Researcher: How can a small helical binder grip a surface where leucine, valine and proline lie scattered among acidic side chains that prefer water? That is the problem at this site on a Corynebacterium phosphorylated carbohydrates phosphatase.

The target sequence is: MPSILRGQRYSFMVNHIMKAILWDMDGTIVNTEHLWGDATYALAEEMGKPLIPEVRALTIGGTQEGTISLLSNYAGIPLTDASMQHWKGRIRSIMGELLAGDIEFRPQIPEILHEAHTEGLPMALVTNTTRDLTDIALASMYRKISEETFTFTLCGDEVDTGKPAPDIYLEAARRMRCKPDECLVVEDSSTGMTAAFTAGCRVIGIPVEEETVVPEEVTALDMLRPGAADLTGMGVKDLRNIYLQLG

The starting 73-residue minibinder is: SEEQKKAIKKEYDDNMAALNNSFFTQIQQIRDEVARTGDEKEAKRQTRALIRSYPKNEAKIEAVYRAKMKAVS

Computed backbone of the complex, before any changes:
Amino acid sequence: MPSILRGQRYSFMVNHIMKAILWDMDGTIVNTEHLWGDATYALAEEMGKPLIPEVRALTIGGTQEGTISLLSNYAGIPLTDASMQHWKGRIRSIMGELLAGDIEFRPQIPEILHEAHTEGLPMALVTNTTRDLTDIALASMYRKISEETFTFTLCGDEVDTGKPAPDIYLEAARRMRCKPDECLVVEDSSTGMTAAFTAGCRVIGIPVEEETVVPEEVTALDMLRPGAADLTGMGVKDLRNIYLQLG
Amino acid sequence: SEEQKKAIKKEYDDNMAALNNSFFTQIQQIRDEVARTGDEKEAKRQTRALIRSYPKNEAKIEAVYRAKMKAVS
């Protein structure tokens, strides 16, 4: 067995139980990362020049202003402070329409959320996405999960500094009336994993892409469950066991 | 001054446009070449190289902009 010390520590952890789960939204609960790509393609169409994948690749990981500047240059249209604000509004509106549509849950997530809610396990949704877009996504999710699933939701524009800063996860733990290390965070991104670890939460990474950089301090799911890319076949009991393994 | 800041911003915008136009031109050249030769593997290699180099060139332009803006603030 790996680690007799962990086994001994495990038997003395009666006072260390998982009190809450803090869920990242985009790429963790729902497959929405590609929708940002779709919105970028749609914005380029509105600017007058269909986007090609090679140019789209330059927008990944960039700022919204950088993306709009690149697309404006690609389309050959002028960019002013006023048109920048116009395009910011357009991409937000396009993304809102996409999120209002039929969004897909990652595997097993609705079942886990339902099980945890039925058990009375407190859960929060914690995202860098803004409140207005998050509420649109939530309305779509509520077609399949209970509106009472989350004790609260916390959005990027509701804290001073978003992920990778720990602020949003510290605030989520505070609202849960939990110590950070009493919370399990489920995250898919390097920035989100960093935020959760820095806050002192126990973190399980479930990256969508193999290329995602998992911080050295964070355990990815496949490190504990070899071959597992997502939570398929798992339930709340598995998450409780993962929580204990991360301690 | 505000005139100096506007000039520095315009220089930044011009340099970024030049970088972007160079990228767009090179991508079109690669696409035209693969249409002639059918060598999709080489086209993908060249495309990935261009995509990887773009952030480095962008960062150079950004660094010059920030240094000039700091000097006039």

Modeller: All the structures and binding changes here are computational predictions, not observations. The binder's first helix lies against target residues including Glu54, Val55, Leu70 and Asn73, and both its first and second helices touch target Leu58. Each round mutates the working design, meaning the best so far.

Researcher: What happens with A17P+F24G, in the first helix?

Modeller: Binder Ala17 only grazes target Asn73, while Phe24 nestles among target Val55, Leu70, Asn73 and Tyr74. The pair is predicted to be very harmful and is dropped. The variant has no reliable placement on the target. Losing the ring probably costs nonpolar packing, and both proline and glycine can destabilize a helix, but these effects cannot be separated.

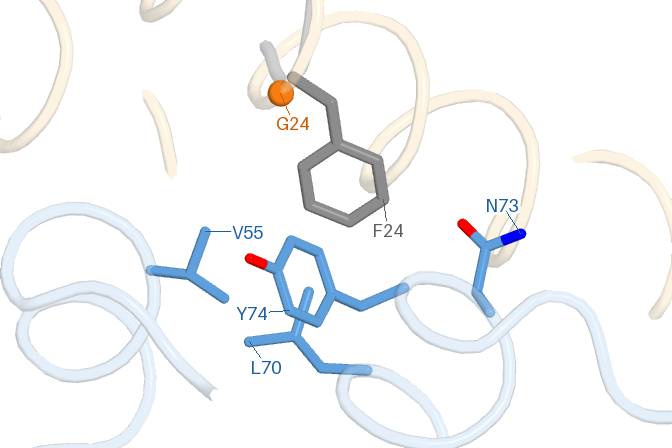
F24G is laid onto the earlier pose, with the old side chain gray, the new residue orange, and target Val55, Leu70, Asn73 and Tyr74 blue. The close-ups each come from a single predicted structure, whose polar contacts are dashed; the text counts only contacts that most of the models share.

Researcher: And P55F+E58Q, in the second helix?

Modeller: Neither Pro55 nor Glu58 of the binder touches the target consistently. The modelled interface improves, and this becomes the working design. Phe55 rests against target Leu58 and Ser190, and Gln58 meets target Pro164. Binder Ile51, Arg52 and Glu62 also gain contacts with target Val213, Val214 and Pro164, respectively. Replacing proline may steady the helix while adding nonpolar surface, though the credit belongs to the pair.

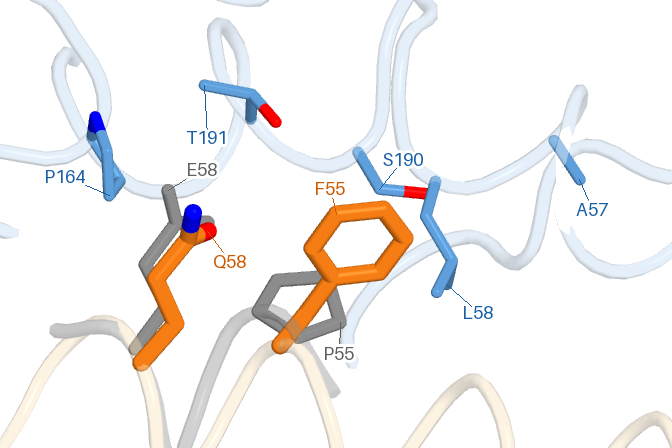
P55F+E58Q is shown near target Leu58, Pro164 and Ser190, with the old binder laid onto the new pose.

Researcher: What does N20L+K44Y do?

Modeller: Binder Asn20 touches target Leu70 and hydrogen-bonds to Asn73, while Lys44, in the second helix, forms a salt bridge with target Glu210. The change is predicted to weaken binding and is set aside. Leu20 contacts both target residues without that hydrogen bond, Tyr44 replaces the salt bridge with a hydrogen bond, and binder Phe23 and Phe24 lose some packing. The altered polar pairings may seat the first helix less well.

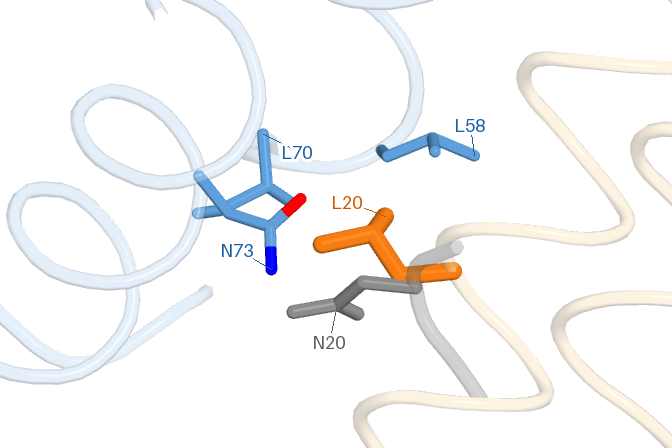
N20L appears beside target Leu58, Leu70 and Asn73.

Researcher: How about F24Y?

Modeller: This adds a hydroxyl to the binder ring that sits among target Val55, Leu70, Asn73 and Tyr74. The modelled interface deteriorates, so phenylalanine stays. Tyr24 hydrogen-bonds to target Asn73 and the backbone of Leu70 and Tyr74, but no longer packs against Leu70, and binder Asn20 loses its hydrogen bond. The new bonds probably do not repay the disturbed fit and the cost of stripping water from the hydroxyl.

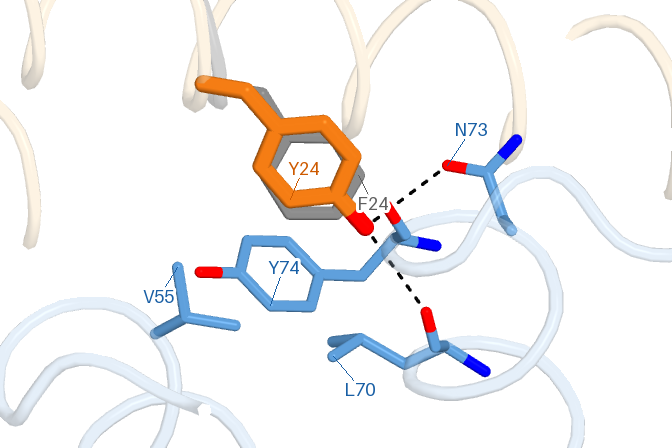
F24Y is drawn among target Val55, Leu70, Asn73 and Tyr74.

Researcher: What comes of F55M?

Modeller: Binder Phe55 lies against target Leu58 and Ser190. Methionine is predicted to be harmful here and is not kept. It reaches the same partners, but binder Arg52 loses its bond to target Val214, and binder Arg66 leaves target Pro166. A rigid ring may brace the second helix better than a flexible chain.

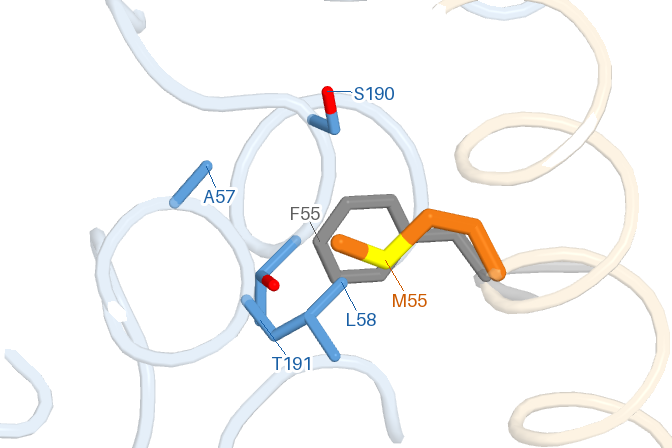
F55M is shown with target Ala57, Leu58, Ser190 and Thr191.

Researcher: And I51V+R52E, a turn earlier on that helix?

Modeller: Binder Ile51 spans target Leu58 and Val213. Arg52 touches target Val213 and Glu216 and hydrogen-bonds to the Val214 backbone. Together the mutations are predicted to weaken binding, and both are discarded. The new residues each contact only Val213. Valine seems too short to span the gap, while glutamate cannot donate that hydrogen bond and may repel Glu216. Either could be responsible.

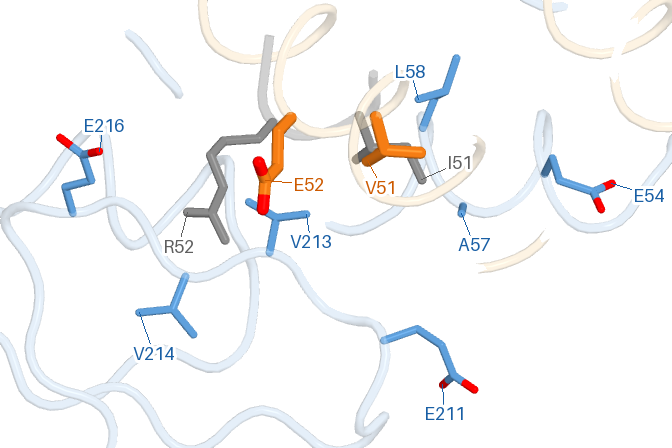
I51V+R52E appears near target Leu58, Val213, Val214 and Glu216.

Researcher: What about R52K+Q58K?

Modeller: Binder Arg52 starts with those same contacts, and Gln58 rests on target Pro164. This round is predicted to be harmful, leaving the working design unchanged. Neither lysine keeps a lasting contact, and the binder shifts, costing its Arg48, Ile51 and Phe55 contacts too. That wider displacement may explain the result, without singling out either lysine.

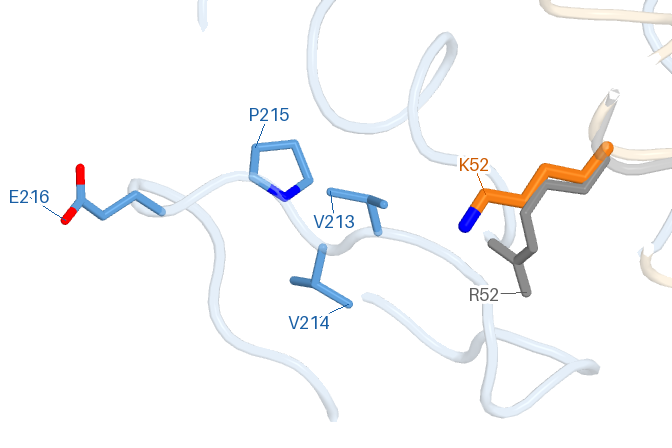
R52K is drawn beside target Val213, Val214, Pro215 and Glu216.

Researcher: How does E62V fare?

Modeller: Binder Glu62, farther along the second helix, lies against target Pro164. The mutation is predicted to strengthen binding and joins the working design. Val62 covers both target Pro164 and Ala165. Binder Arg48 gains a hydrogen bond to the target's Thr212 backbone, and Phe55 reaches target Thr191. Proline and alanine offer no charge to balance a carboxylate, so a nonpolar side chain probably suits this loop better.

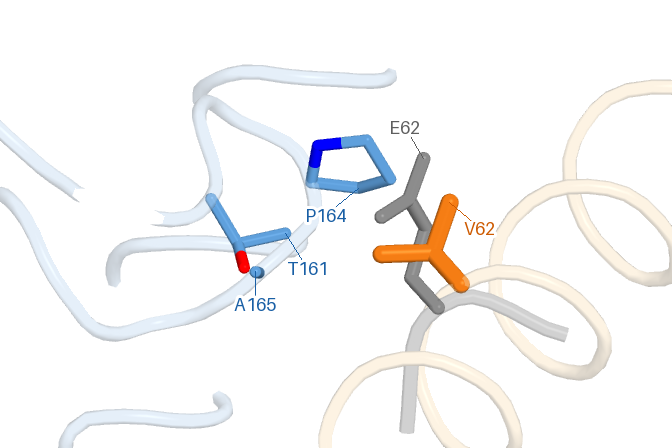
E62V is shown with target Thr161, Pro164 and Ala165.

Researcher: Back in the first helix, what does N21Q do?

Modeller: Binder Asn21 only brushes target Asn73. The swap is predicted to be harmless, but brings no gain and is not adopted. Gln21 stays just as peripheral, which likely explains the tolerance, although binder Arg48 loses its bond to target Thr212.

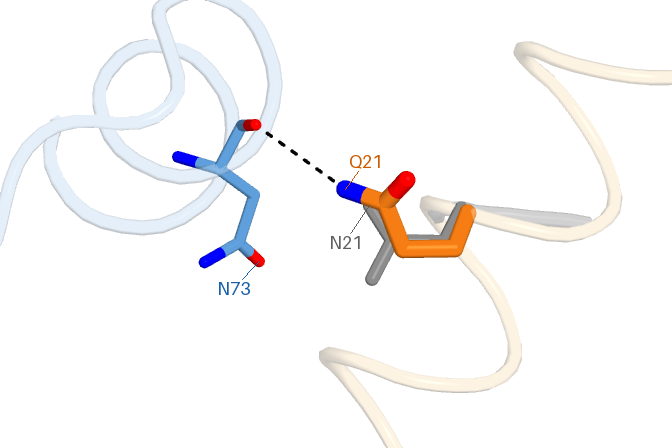
N21Q appears next to target Asn73.

Researcher: And R52K+R66L?

Modeller: Binder Arg52 contacts target Val213 and the Val214 backbone. Arg66 lies against target Pro166 and Asp167, forming a salt bridge with the latter. The modelled interface holds about level, so the working design stands. Lys52 retains Val213, and Leu66 meets target Pro166 and Thr198. Several polar links disappear, perhaps offset by binder Lys9 and Tyr12 reaching target Thr161. Lysine at binder position 52 is thus tolerable in this combination.

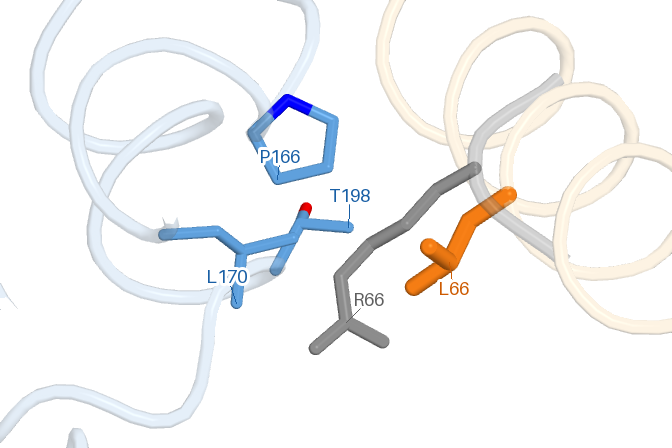
R66L is shown near target Pro166, Leu170 and Thr198, with the old binder laid onto the new pose.

Researcher: What follows from Y54W+F55G?

Modeller: Both binder rings touch target Leu58, and Phe55 also meets target Ser190 and Thr191. The modelled interface deteriorates sharply, and the pair is rejected. Trp54 keeps its partner, but Gly55 holds nothing steadily. The binder shifts, and its Arg48 and Ile51 lose contacts with the target loop from Glu210 to Val213. Losing the Phe55 ring is a plausible cause, given F55M, though the bulkier tryptophan may contribute.

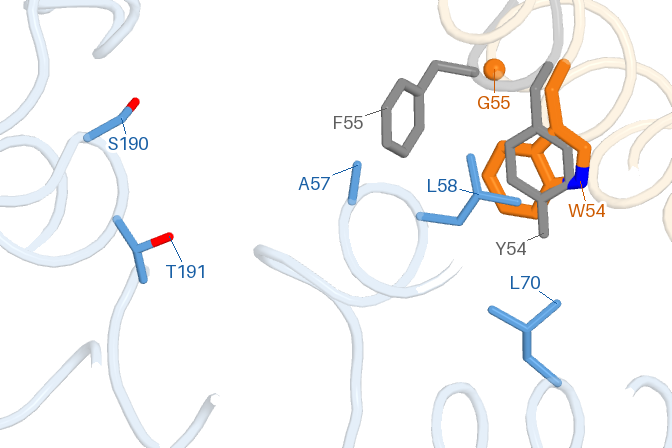
Y54W+F55G is drawn with target Leu58, Leu70, Ser190 and Thr191.

Researcher: What about R31K+R66K?

Modeller: Binder Arg31, in the first helix, touches target Ile52 and pairs with Glu54, while binder Arg66 touches target Pro166 and pairs with Asp167. These mutations are predicted to be harmless, though they are not carried forward. Both salt bridges survive. Lys31 loses Ile52, and Lys66 moves its packing to target Thr161 and Ala165. Lysine appears to be an adequate substitute at both positions.

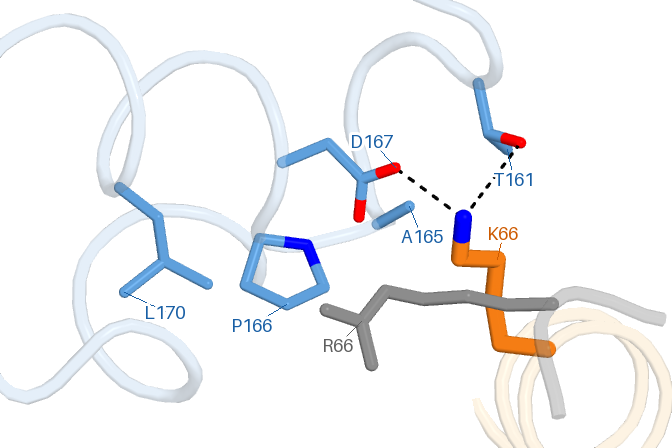
R66K appears among target Thr161, Ala165, Pro166 and Asp167.

Researcher: And R48E+V62I?

Modeller: Binder Arg48 hydrogen-bonds to the backbone of target Glu210, Glu211 and Thr212, and Val62 covers target Pro164 and Ala165. Predicted binding hardly changes, and the working design stays. Ile62 keeps the same partners, consistent with a nonpolar preference, while Glu48 merely skims target Val213. The contacts do not explain why giving up those hydrogen bonds costs so little.

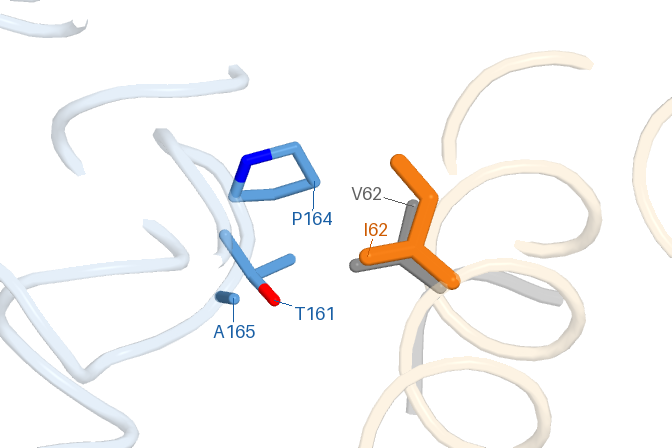
V62I is shown beside target Thr161, Pro164 and Ala165.

Researcher: How does A17G+Q58S turn out?

Modeller: Binder Ala17 scarcely reaches target Asn73, and Gln58 sits against target Pro164. The pair is predicted to be harmless, with no advantage to retain. Gly17 remains marginal and Ser58 has no stable partner, but binder Ala59 now meets Pro164, possibly compensating.

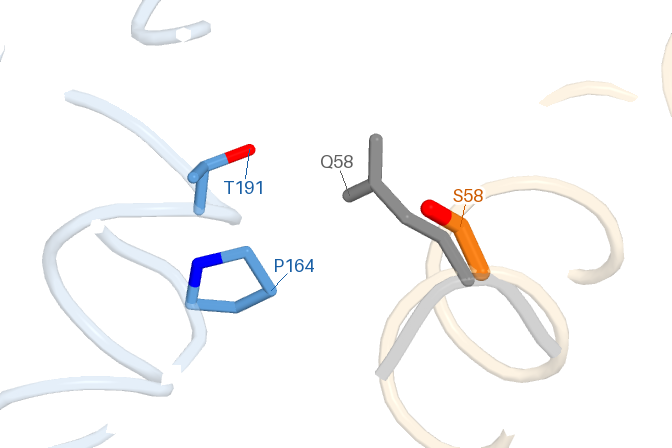
Q58S is drawn with target Pro164 and Thr191.

Researcher: What happens with F23N+A59G?

Modeller: Binder Phe23 lies across target Glu54, Val55 and Leu58, while Ala59 lightly touches target Pro164 and Thr194. The modelled interface is about as good as before, and neither mutation is kept. Asn23 retains only Leu58, and Gly59 grazes Thr194. The binder shifts, bringing its Lys9 and Tyr12 onto target Thr161 and letting Asn21 replace Asn20 in bonding to target Asn73. This rearrangement may make up for the missing ring.

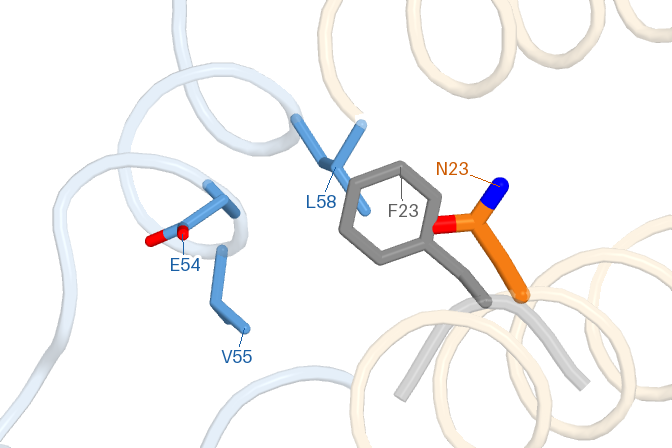
F23N appears against target Glu54, Val55 and Leu58.

Researcher: And N20Q+K44V?

Modeller: Binder Asn20 contacts target Leu70 and hydrogen-bonds to Asn73, while Lys44, in this working design, only brushes target Glu211. The change is predicted to be harmless and is not taken up. Gln20 keeps Leu70, and Val44 makes no regular contact. Binder Arg48 and Ile51 lose contacts, but binder Asn21 takes over the Asn73 bond and Lys9 and Tyr12 reach target Thr161, which may balance the losses.

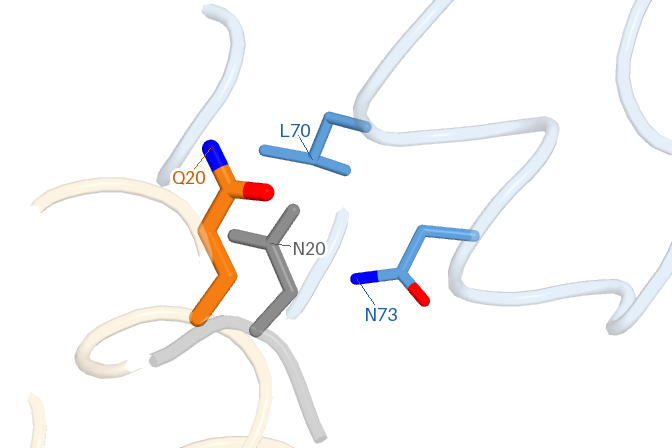
N20Q is shown with target Leu70 and Asn73.

Researcher: Which design comes out best overall?

Modeller: The one carrying P55F+E58Q+E62V. It is predicted to bind far better than the starting design, with a confidently modelled interface.

Its sequence is: SEEQKKAIKKEYDDNMAALNNSFFTQIQQIRDEVARTGDEKEAKRQTRALIRSYFKNQAKIVAVYRAKMKAVS

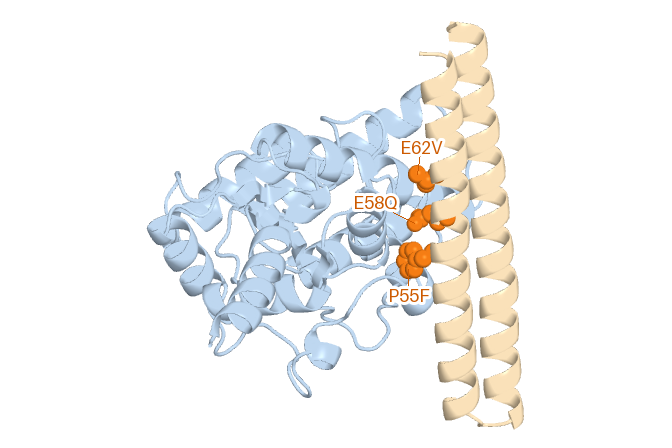
The whole final complex shows the target in pale blue, the binder in pale orange, and the side chains changed by P55F+E58Q+E62V as orange spheres.

Researcher: So what does this target want from a binder?

Modeller: The predictions favor a phenylalanine on each contacting helix: binder Phe24 among target Val55, Leu70 and Tyr74, and binder Phe55 against target Leu58, Ser190 and Thr191. At binder position 62, facing target Pro164 and Ala165, they favor valine over glutamate, and isoleucine appears acceptable. They also support keeping binder Ile51, which spans target Leu58 and Val213, with a positive side chain at binder position 52.

Polar contacts look more adaptable. Binder positions 31, 48 and 66 accept substitutions in the combinations tried, as does the nonpolar Phe23. The clearest things to avoid in the binder are tyrosine at 24 and methionine at 55, each predicted to be harmful alone, and the largest predicted losses come from pairs that put glycine at either position. N20L+K44Y, I51V+R52E and R52K+Q58K are also disfavored as pairs. Overall, the predictions favor well-fitted nonpolar packing over extra hydrogen bonds.